Sequence changes in a minibinder against 8-oxo-dGTP diphosphatase

A leucine in a loop, set among histidines and lysines, provides a hydrophobic landmark in an otherwise largely polar site. It belongs to the target, an 8-oxo-dGTP diphosphatase from the PVC group of bacteria. The binder is a helical protein of 91 residues. All structures and outcomes here come from computation rather than measurement.

Target sequence: MIRQFVSTCYIVDQEKFLLLFHLKHKKWVAPGGHVEANETPSEAARREVREETGLEIVFLHQENLWFEDWNAKSIERPFSCLLESVPAIGNEPAHQHIDFIFVAKPVGGTLTDGKWFTVNEMSELEVFPDTPKMAQTVARTVDFETPVQNI

Starting binder sequence: SSPELAHNPAFTQAAADAYMRLAARGASADSPEASREFEGLQRQFGLTDSHLDDLREIDRFFAEYRRENPGASDAEKAGWLARNVKRYYSM

Backbone model:
Amino acid sequence: MIRQFVSTCYIVDQEKFLLLFHLKHKKWVAPGGHVEANETPSEAARREVREETGLEIVFLHQENLWFEDWNAKSIERPFSCLLESVPAIGNEPAHQHIDFIFVAKPVGGTLTDGKWFTVNEMSELEVFPDTPKMAQTVARTVDFETPVQNI
Amino acid sequence: SSPELAHNPAFTQAAADAYMRLAARGASADSPEASREFEGLQRQFGLTDSHLDDLREIDRFFAEYRRENPGASDAEKAGWLARNVKRYYSM
């Protein structure tokens, strides 16, 4: 089965998560997309958020472990990683995503698409099963008041 | 999925322009006008018949968007098309 790298970003504001309606799957999804050539997963997440929602973000739940040298530097770390099964749809065969999941909050930009939902409101939406479960995990785990800013 | 189409700005722009022309005429996704537009895109970009079905489906969603957002500007409509055409073909 084909496996593709994707980045997903759960953007949180006042206990709500920003979701987008995906026309092909007919489901509400967190912003994200495929990691392109020569991108890190965090660069892909930021690019997709900017493209799909218009928002500027800061990543949350980052460890205080940062390296930088002439040959290597740390990148922002995913909150979680999932191996996701994507069912066949239309001409698209079933495949898998290796999903680098980030958590972020908005810090700028102008929202161009998407709607804000609480975890409870997601129970009334067409969603993949992992979306409300991950949002609930984020809500229980992440400190939204004080982003990590030091290494 | 057709990542080549999703990452082809010429295709996404041409598709968006076709949808805007159809909207200006009040033409439905099943109209002769729509068929001419989508067949033109098919010739220009080498689309399969399955890609034409996708174009019709996106147009039906665009019609729904316009009904739900009757005050949307041309810029807002074009933005919606650019994001949703790209997203549709990225998966």
């Amino acid at each position: 089965m084909i496996r593709q790298f994707v980045s997903t970003c759960y953007i949180v504001d006042q206990e709500k998560f920003l979701l987008l309606f995906h026309l092909k799957h007919k489901k509400w999804v967190a912003p994200g997309g495929h990691v392109e050539a020569n991108e890190t997963p965090s660069e892909a997440a930021r690019r997709e958020v900017r493209e799909e929602t218009g928002l500027e973000i800061v990543f949350l739940h980052q460890e205080n472990l940062w390296f930088e040298d002439w040959n290597a530097k740390s990148i922002e770390r995913p909150f979680s990683c999932l191996l996701e099964s994507v069912p066949a749809i239309g001409n698209e065969p079933a495949h898998q995503h290796i999903d680098f999941i980030f958590v972020a909050k908005p810090v700028g930009g102008t929202l161009t698409d998407g709607k804000w939902f609480t975890v409870n409101e997601m129970s009334e939406l067409e969603v993949f099963p992992d979306t409300p479960k991950m949002a609930q995990t984020v809500a229980r785990t992440v400190d939204f008041e004080t982003p990590v800013q030091n290494i | 999925s057709s990542p080549e189409l999703a990452h082809n700005p010429a295709f996404t722009q041409a598709a968006a322009d076709a949808y805007m022309r159809l909207a200006a005429r009040g033409a439905s996704a099943d109209s002769p006008e729509a068929s001419r537009e989508f067949e033109g895109l098919q010739r220009q970009f080498g689309l399969t018949d399955s890609h034409l079905d996708d174009l019709r489906e996106i147009d039906r969603f665009f019609a729904e968007y316009r009904r739900e957002n009757p005050g949307a500007s041309d810029a807002e409509k074009a933005g919606w098309l650019a994001r949703n055409v790209k997203r549709y073909y990225s998966m």

In the starting complex, that leucine, target Leu23, meets binder Phe61 on helix 4 and Trp80, Asn84 and Tyr88 on helix 5. Each mutant is built on and compared with the incumbent, the best design so far. Every change is to the binder.

1. Glu57Leu and Arg83Thr replace charged residues on helices 4 and 5. Glu57 forms a salt bridge with target Lys26, while Arg83 lies against target Glu52 and pairs with Asp113. The mutant's predicted affinity is seemingly far lower than that of the starting design, which remains the incumbent. No reliable bound arrangement emerges, so new contacts cannot be assigned. Loss of the charge pairs is a plausible cause, though the two effects cannot be separated.

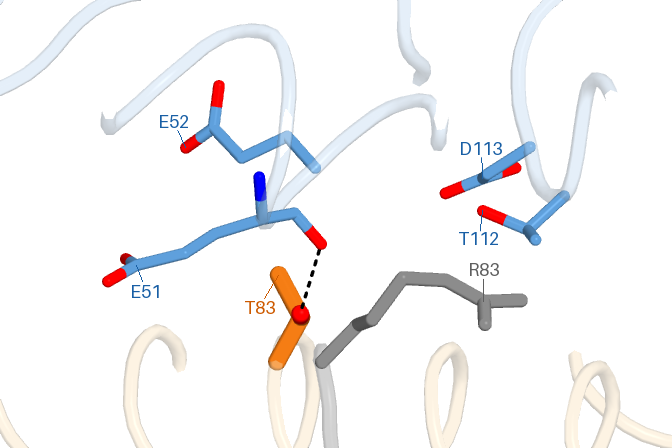
Arg83Thr beside target Glu51, Glu52, Thr112 and Asp113, with the old side chain in gray, the new one in orange and target residues in blue. Only one of the repeated predictions is pictured each time, with dashes for its possible hydrogen bonds; a bond that most other predictions lack is treated as absent in the text.

2. Ser1Arg alters the N-terminal residue, which has a backbone hydrogen bond to target Glu92. Arg87Ile replaces a helix 5 residue that rests on target His22 and pairs with Glu52. The computed verdict is greatly reduced binding, and both changes are dropped. The binder's placement becomes uncertain. Isoleucine has neither the reach nor the charge to engage the glutamate, although Ser1Arg may share responsibility.

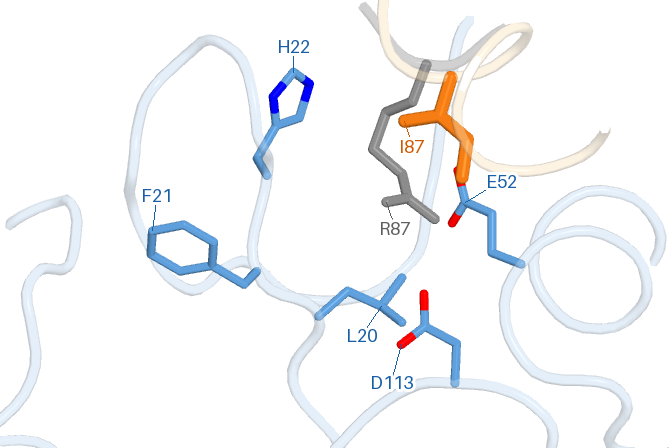
Arg87Ile with target Leu20, Phe21, His22, Glu52 and Asp113.

3. Ser50Met and Phe61Val both fall on helix 4, where Ser50 hydrogen-bonds to target Asn91 and Phe61 covers target Leu23 and Lys26. The pair is likely a setback for predicted binding and is not kept. The complex cannot be modelled with confidence. Valine may be too short to replace the ring's hydrophobic contact, and methionine lacks serine's hydroxyl; either could account for the result.

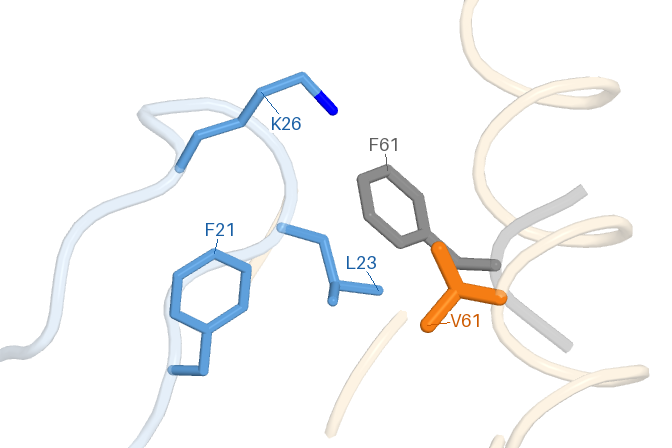
Phe61Val with target Phe21, Leu23 and Lys26.

4. Glu57Arg, alone, reverses the charge of the helix 4 residue paired with target Lys26. Under this change, predicted affinity goes down, so Glu57 stays. There is no dependable structure to inspect, but placing a positive side chain opposite the lysine probably turns attraction into repulsion.

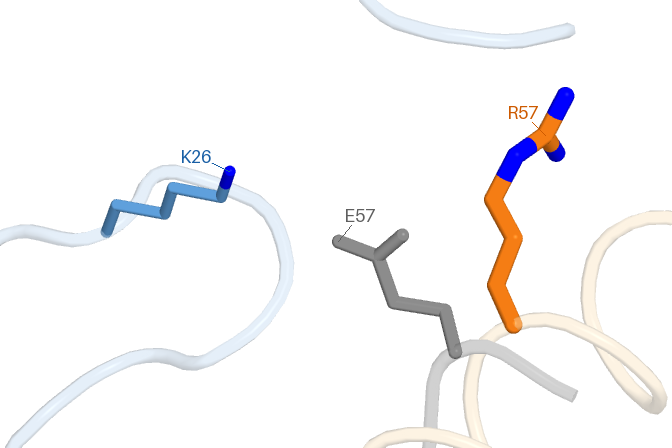
Glu57Arg with target Lys26.

5. Lys86Gln and Arg87His alter neighbors on helix 5. Lys86 pairs with target Glu51, close to the similarly charged Arg47, and Arg87 engages target His22 and Glu52. The model suggests that these changes leave affinity far lower than before, and the starting design stands. New contacts are too uncertain to describe. Glutamine is neutral and histidine mostly so, which presumably leaves the target's glutamates without their complementary charges.

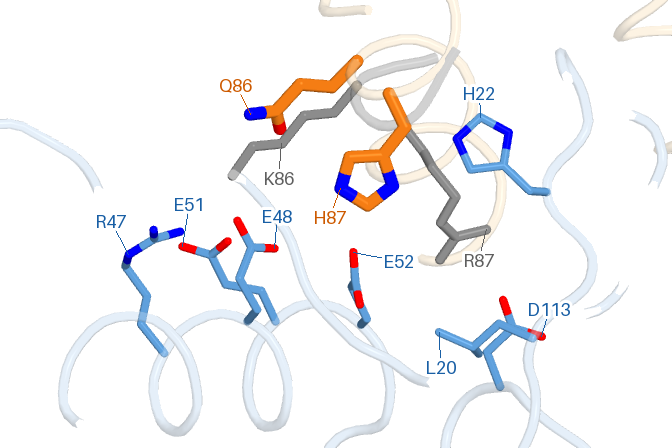
Arg87His and Lys86Gln with target His22, Arg47, Glu48, Glu51 and Glu52.

6. Ser2Asp adds a negative charge at the start of helix 1, where serine has no consistent target contact. Predicted affinity appears higher than the incumbent's, and the change is carried forward. Asp2 forms a salt bridge with target Lys24, lies against target Glu92 and takes over the backbone hydrogen bond to it from binder Ser1. Binder Phe61 also gains contact with target Phe21. These additions apparently outweigh having two carboxylates close together.

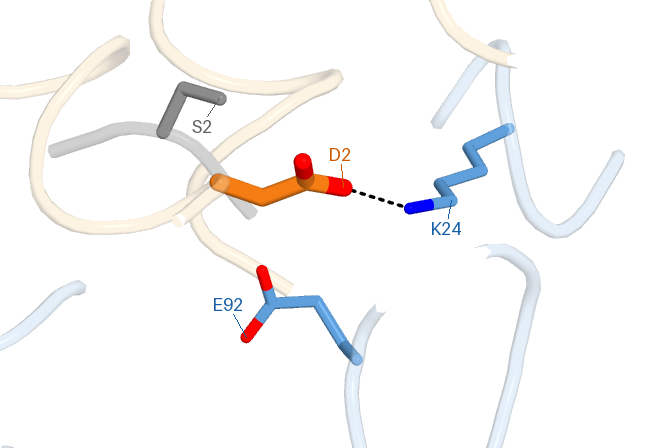
Ser2Asp with target Lys24 and Glu92.

7. Ser1Thr, Lys86Arg and Met91Gln alter both termini and helix 5. Ser1 now only grazes target Glu92, Lys86 pairs with target Glu51, and Met91 rests on target His22. The computed verdict is essentially unchanged binding, so the incumbent stays. Thr1 and Arg86 make no lasting contacts, while Gln91 brushes target Glu92 and nearby histidines. The salt bridge at position 86 thus seems dispensable, at least while a positive charge remains.

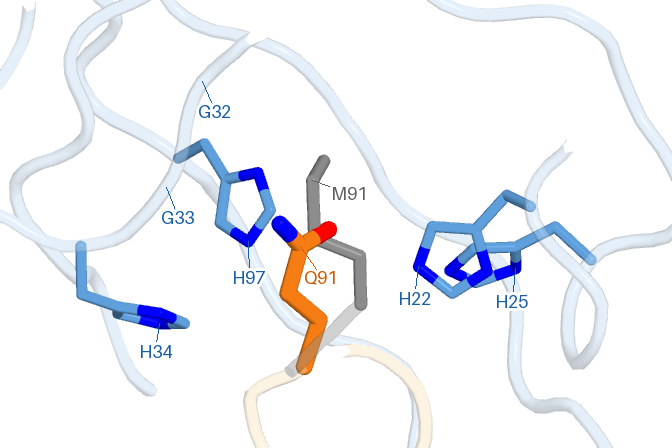
Met91Gln with target His22, His25, His34 and His97.

8. Ser1Gln and Glu57Leu replace the terminal serine that skims target Glu92 and the helix 4 partner of target Lys26. The combination is likely a large setback for predicted binding and is discarded. The binder has no well-defined position on the target. Glu57Leu is the stronger suspect, since leucine cannot pair with lysine and every mutant lacking Glu57 so far fares worse, but it is not tested alone.

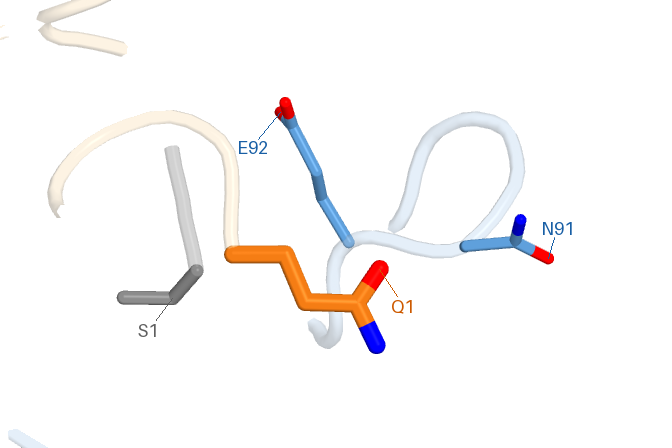
Ser1Gln with target Asn91 and Glu92.

9. Lys86Tyr puts an aromatic ring on helix 5 in place of the lysine that pairs with target Glu51 near Arg47. Under this change, modelled affinity falls sharply, and Lys86 is retained. No trustworthy complex results. Because the Arg86 mutant loses the same salt bridge without evident cost, the likelier cause is the missing positive charge or the poor fit of a bulky, rigid ring among charged side chains.

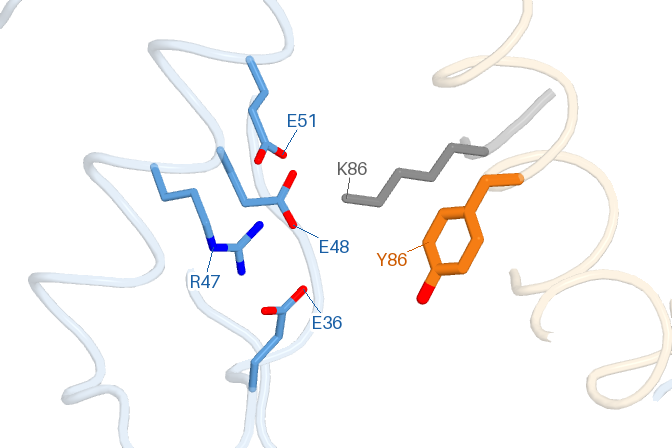
Lys86Tyr with target Glu36, Arg47, Glu48 and Glu51.

10. Pro3Val replaces a helix 1 residue lying against target Glu92, and Ser90Asp a C-terminal loop residue in faint contact with target His34. The model suggests that the pair leaves affinity higher than before, and this mutant becomes the incumbent. Both new residues settle against His34, and Asp90 hydrogen-bonds to its side chain and backbone, despite the nearby negative charge of target Glu48. Binder Met91 gains backbone hydrogen bonds to target His95 and His97, and binder His7 recovers its original hydrogen bond to target Glu36. Better anchoring of both chain ends probably explains the gain, which belongs to the changes jointly.

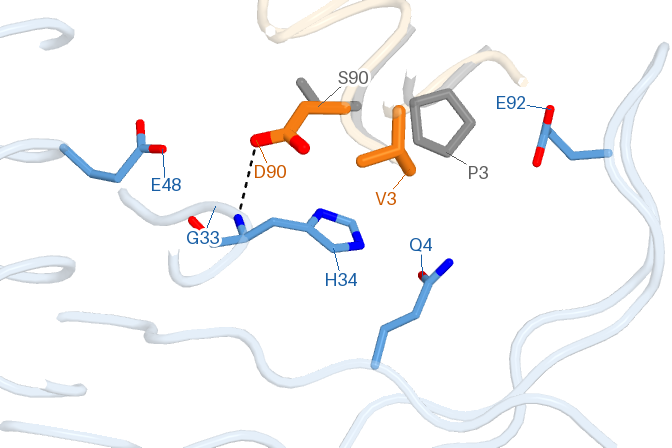
Ser90Asp and Pro3Val with target Gln4, Gly33, His34, Glu48 and Glu92.

11. Arg25Leu, Gln44Arg and Ala78Arg fall on helices 2, 3 and 5, at positions without sustained target contact. Predicted affinity is seemingly about the same as the incumbent's, and none is adopted. The new side chains also find no partner on the target, which may be why the added positive charge matters little.

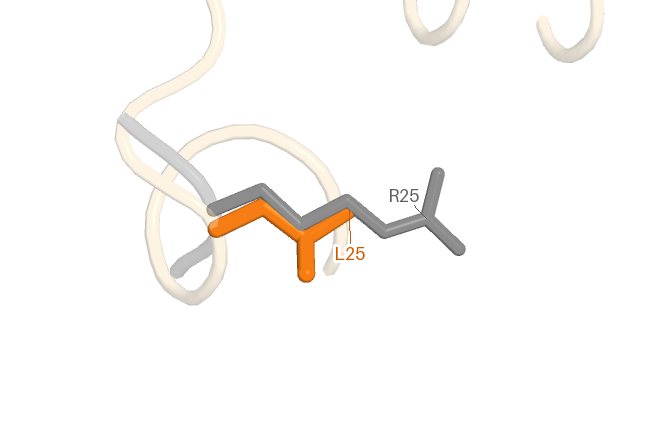
Arg25Leu, with no target residue close enough to draw.

12. Ala15Val and Tyr19Leu alter helix 2, where neither original residue engages the target. The computed verdict is improved binding, and both changes join the incumbent. Val15 and Leu19 form no stable target contacts either, so contacts do not explain the gain. An effect on the binder's own packing is one possibility.

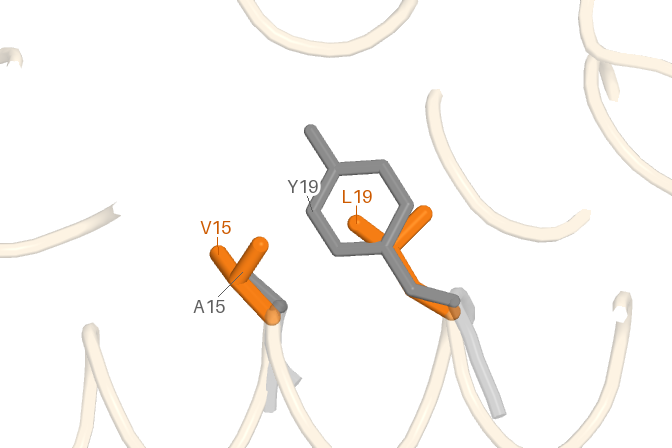
Ala15Val and Tyr19Leu, with no target residue within drawing range.

13. His7Asn, Tyr88Gln and Asp90Gly span helix 1, helix 5 and the C-terminal loop. His7 hydrogen-bonds to target Glu36, Tyr88 lies across target Leu23 and Lys24, and Asp90 hydrogen-bonds to target His34. The set is likely a major setback for predicted binding and is rejected. The bound geometry is left unresolved. Smaller side chains at three separate contact points plausibly sacrifice both packing and hydrogen bonds, but no single change can be blamed.

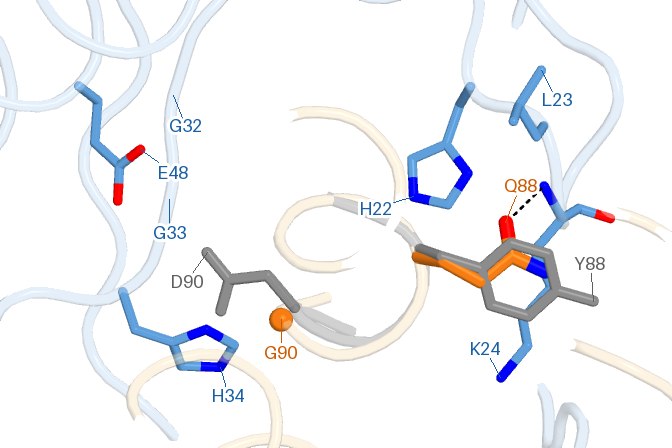
Tyr88Gln and Asp90Gly with target Leu23, Lys24, Gly33, His34 and Glu48.

14. Ser35Asp and Gln44Arg place opposite charges on helix 3, at positions with no regular target partner. Under these changes, expected affinity holds roughly steady, and the incumbent remains. Neither new residue engages the target. Binder Met91 loses its contact with target Ile89, apparently at little cost.

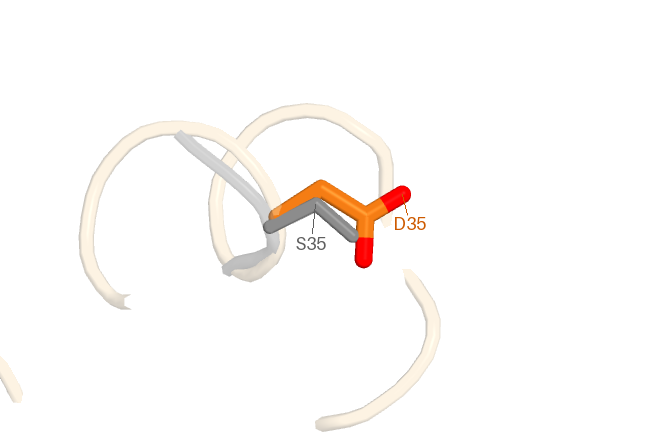
Ser35Asp, with no target residue near enough to show.

15. Ser28Asp in a loop, Glu39Arg on helix 3 and Leu55Phe on helix 4 replace residues that lack persistent target contacts. The model suggests that they leave affinity higher than before, and all three are carried forward. None acquires a target partner, and binder Arg83 loses its packing against target Asp113 while keeping the salt bridge. The contacts offer no explanation for the improvement.

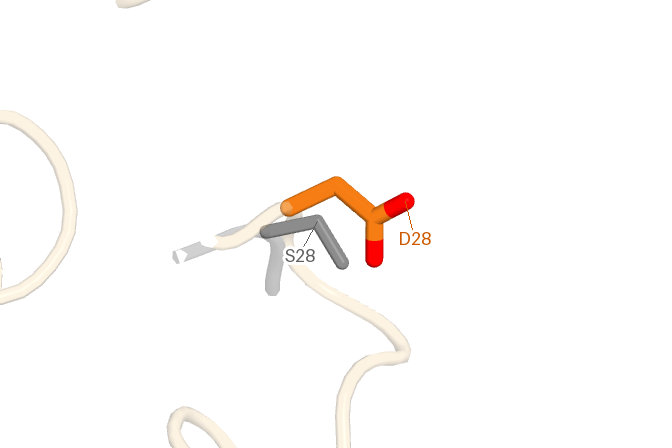
Ser28Asp, with no target residue close enough to appear.

16. Ser1Asn and Met91Asn alter the two terminal residues. Ser1 grazes target Glu92, while Met91 now lies against target Lys24, His25 and Ile89 and makes backbone hydrogen bonds to His95 and His97. Predicted affinity seems about equal to that of the incumbent, which is kept. Asn1 retains the faint contact, and Asn91 exchanges methionine's interactions for a hydrogen bond to target His25. The C-terminus can apparently sit among these histidines in more than one way.

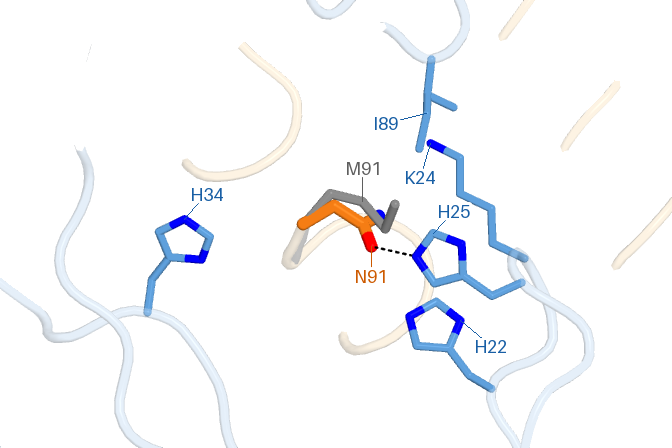
Met91Asn with target His22, Lys24, His25, His34 and Ile89.

17. His51Ser shortens a helix 4 residue that rests against target Asn91 and hydrogen-bonds to it. The computed verdict is reduced binding, so His51 stays. Ser51 keeps no stable target contact, probably because it is too short to reach the asparagine. Elsewhere, binder His7 loses contact with target His34, and a new hydrogen bond from binder Arg83 to the backbone of target Thr112 evidently does not compensate.

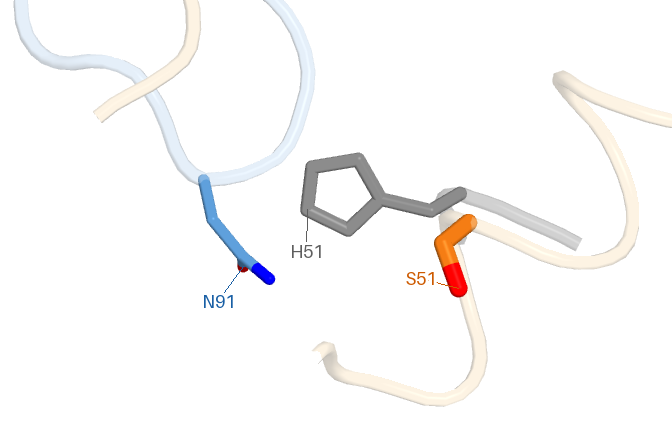
His51Ser with target Asn91.

The best design overall is mutant 15, whose predicted binding is far better than that of the starting design and whose interface is modelled with confidence. It carries Ser2Asp, Pro3Val, Ala15Val, Tyr19Leu, Ser28Asp, Glu39Arg, Leu55Phe and Ser90Asp.

Final binder sequence: SDVELAHNPAFTQAVADALMRLAARGADADSPEASREFRGLQRQFGLTDSHLDDFREIDRFFAEYRRENPGASDAEKAGWLARNVKRYYDM

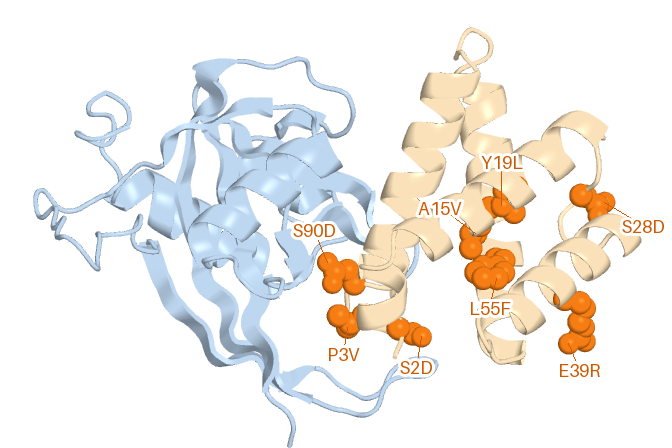
The whole final complex, with the target in pale blue, the binder in pale orange and side chains that differ from the start as orange spheres.

The predictions favor a binder that surrounds target Leu23 with aromatic side chains and matches the charges nearby. Binder Phe61, Trp80 and Tyr88 supply the rings, with Asn84 alongside. Long, positive side chains at binder positions 83, 86 and 87 complement target Glu48, Glu51, Glu52 and Asp113. Helix 4 is best served by an acid at position 57 for target Lys26 and a hydrogen-bonding side chain at 51 long enough to reach target Asn91.

At the chain ends, the predictions favor aspartate at binder position 2, beside target Glu92, although its salt bridge with target Lys24 is absent from the final complex. They also favor binder Val3 and Asp90 together at target His34, with binder His7 reaching target Glu36. Binder positions 1 and 91 tolerate some polar alternatives, and changes outside the interface can help for reasons the contacts do not reveal.

The changes most clearly disfavored, because each is tested alone, are charge reversal at binder position 57, tyrosine at 86 and serine at 51. Removing the arginines at 83 and 87 or the rings at 61 and 88 also appears worth avoiding, though that evidence comes only from combined changes.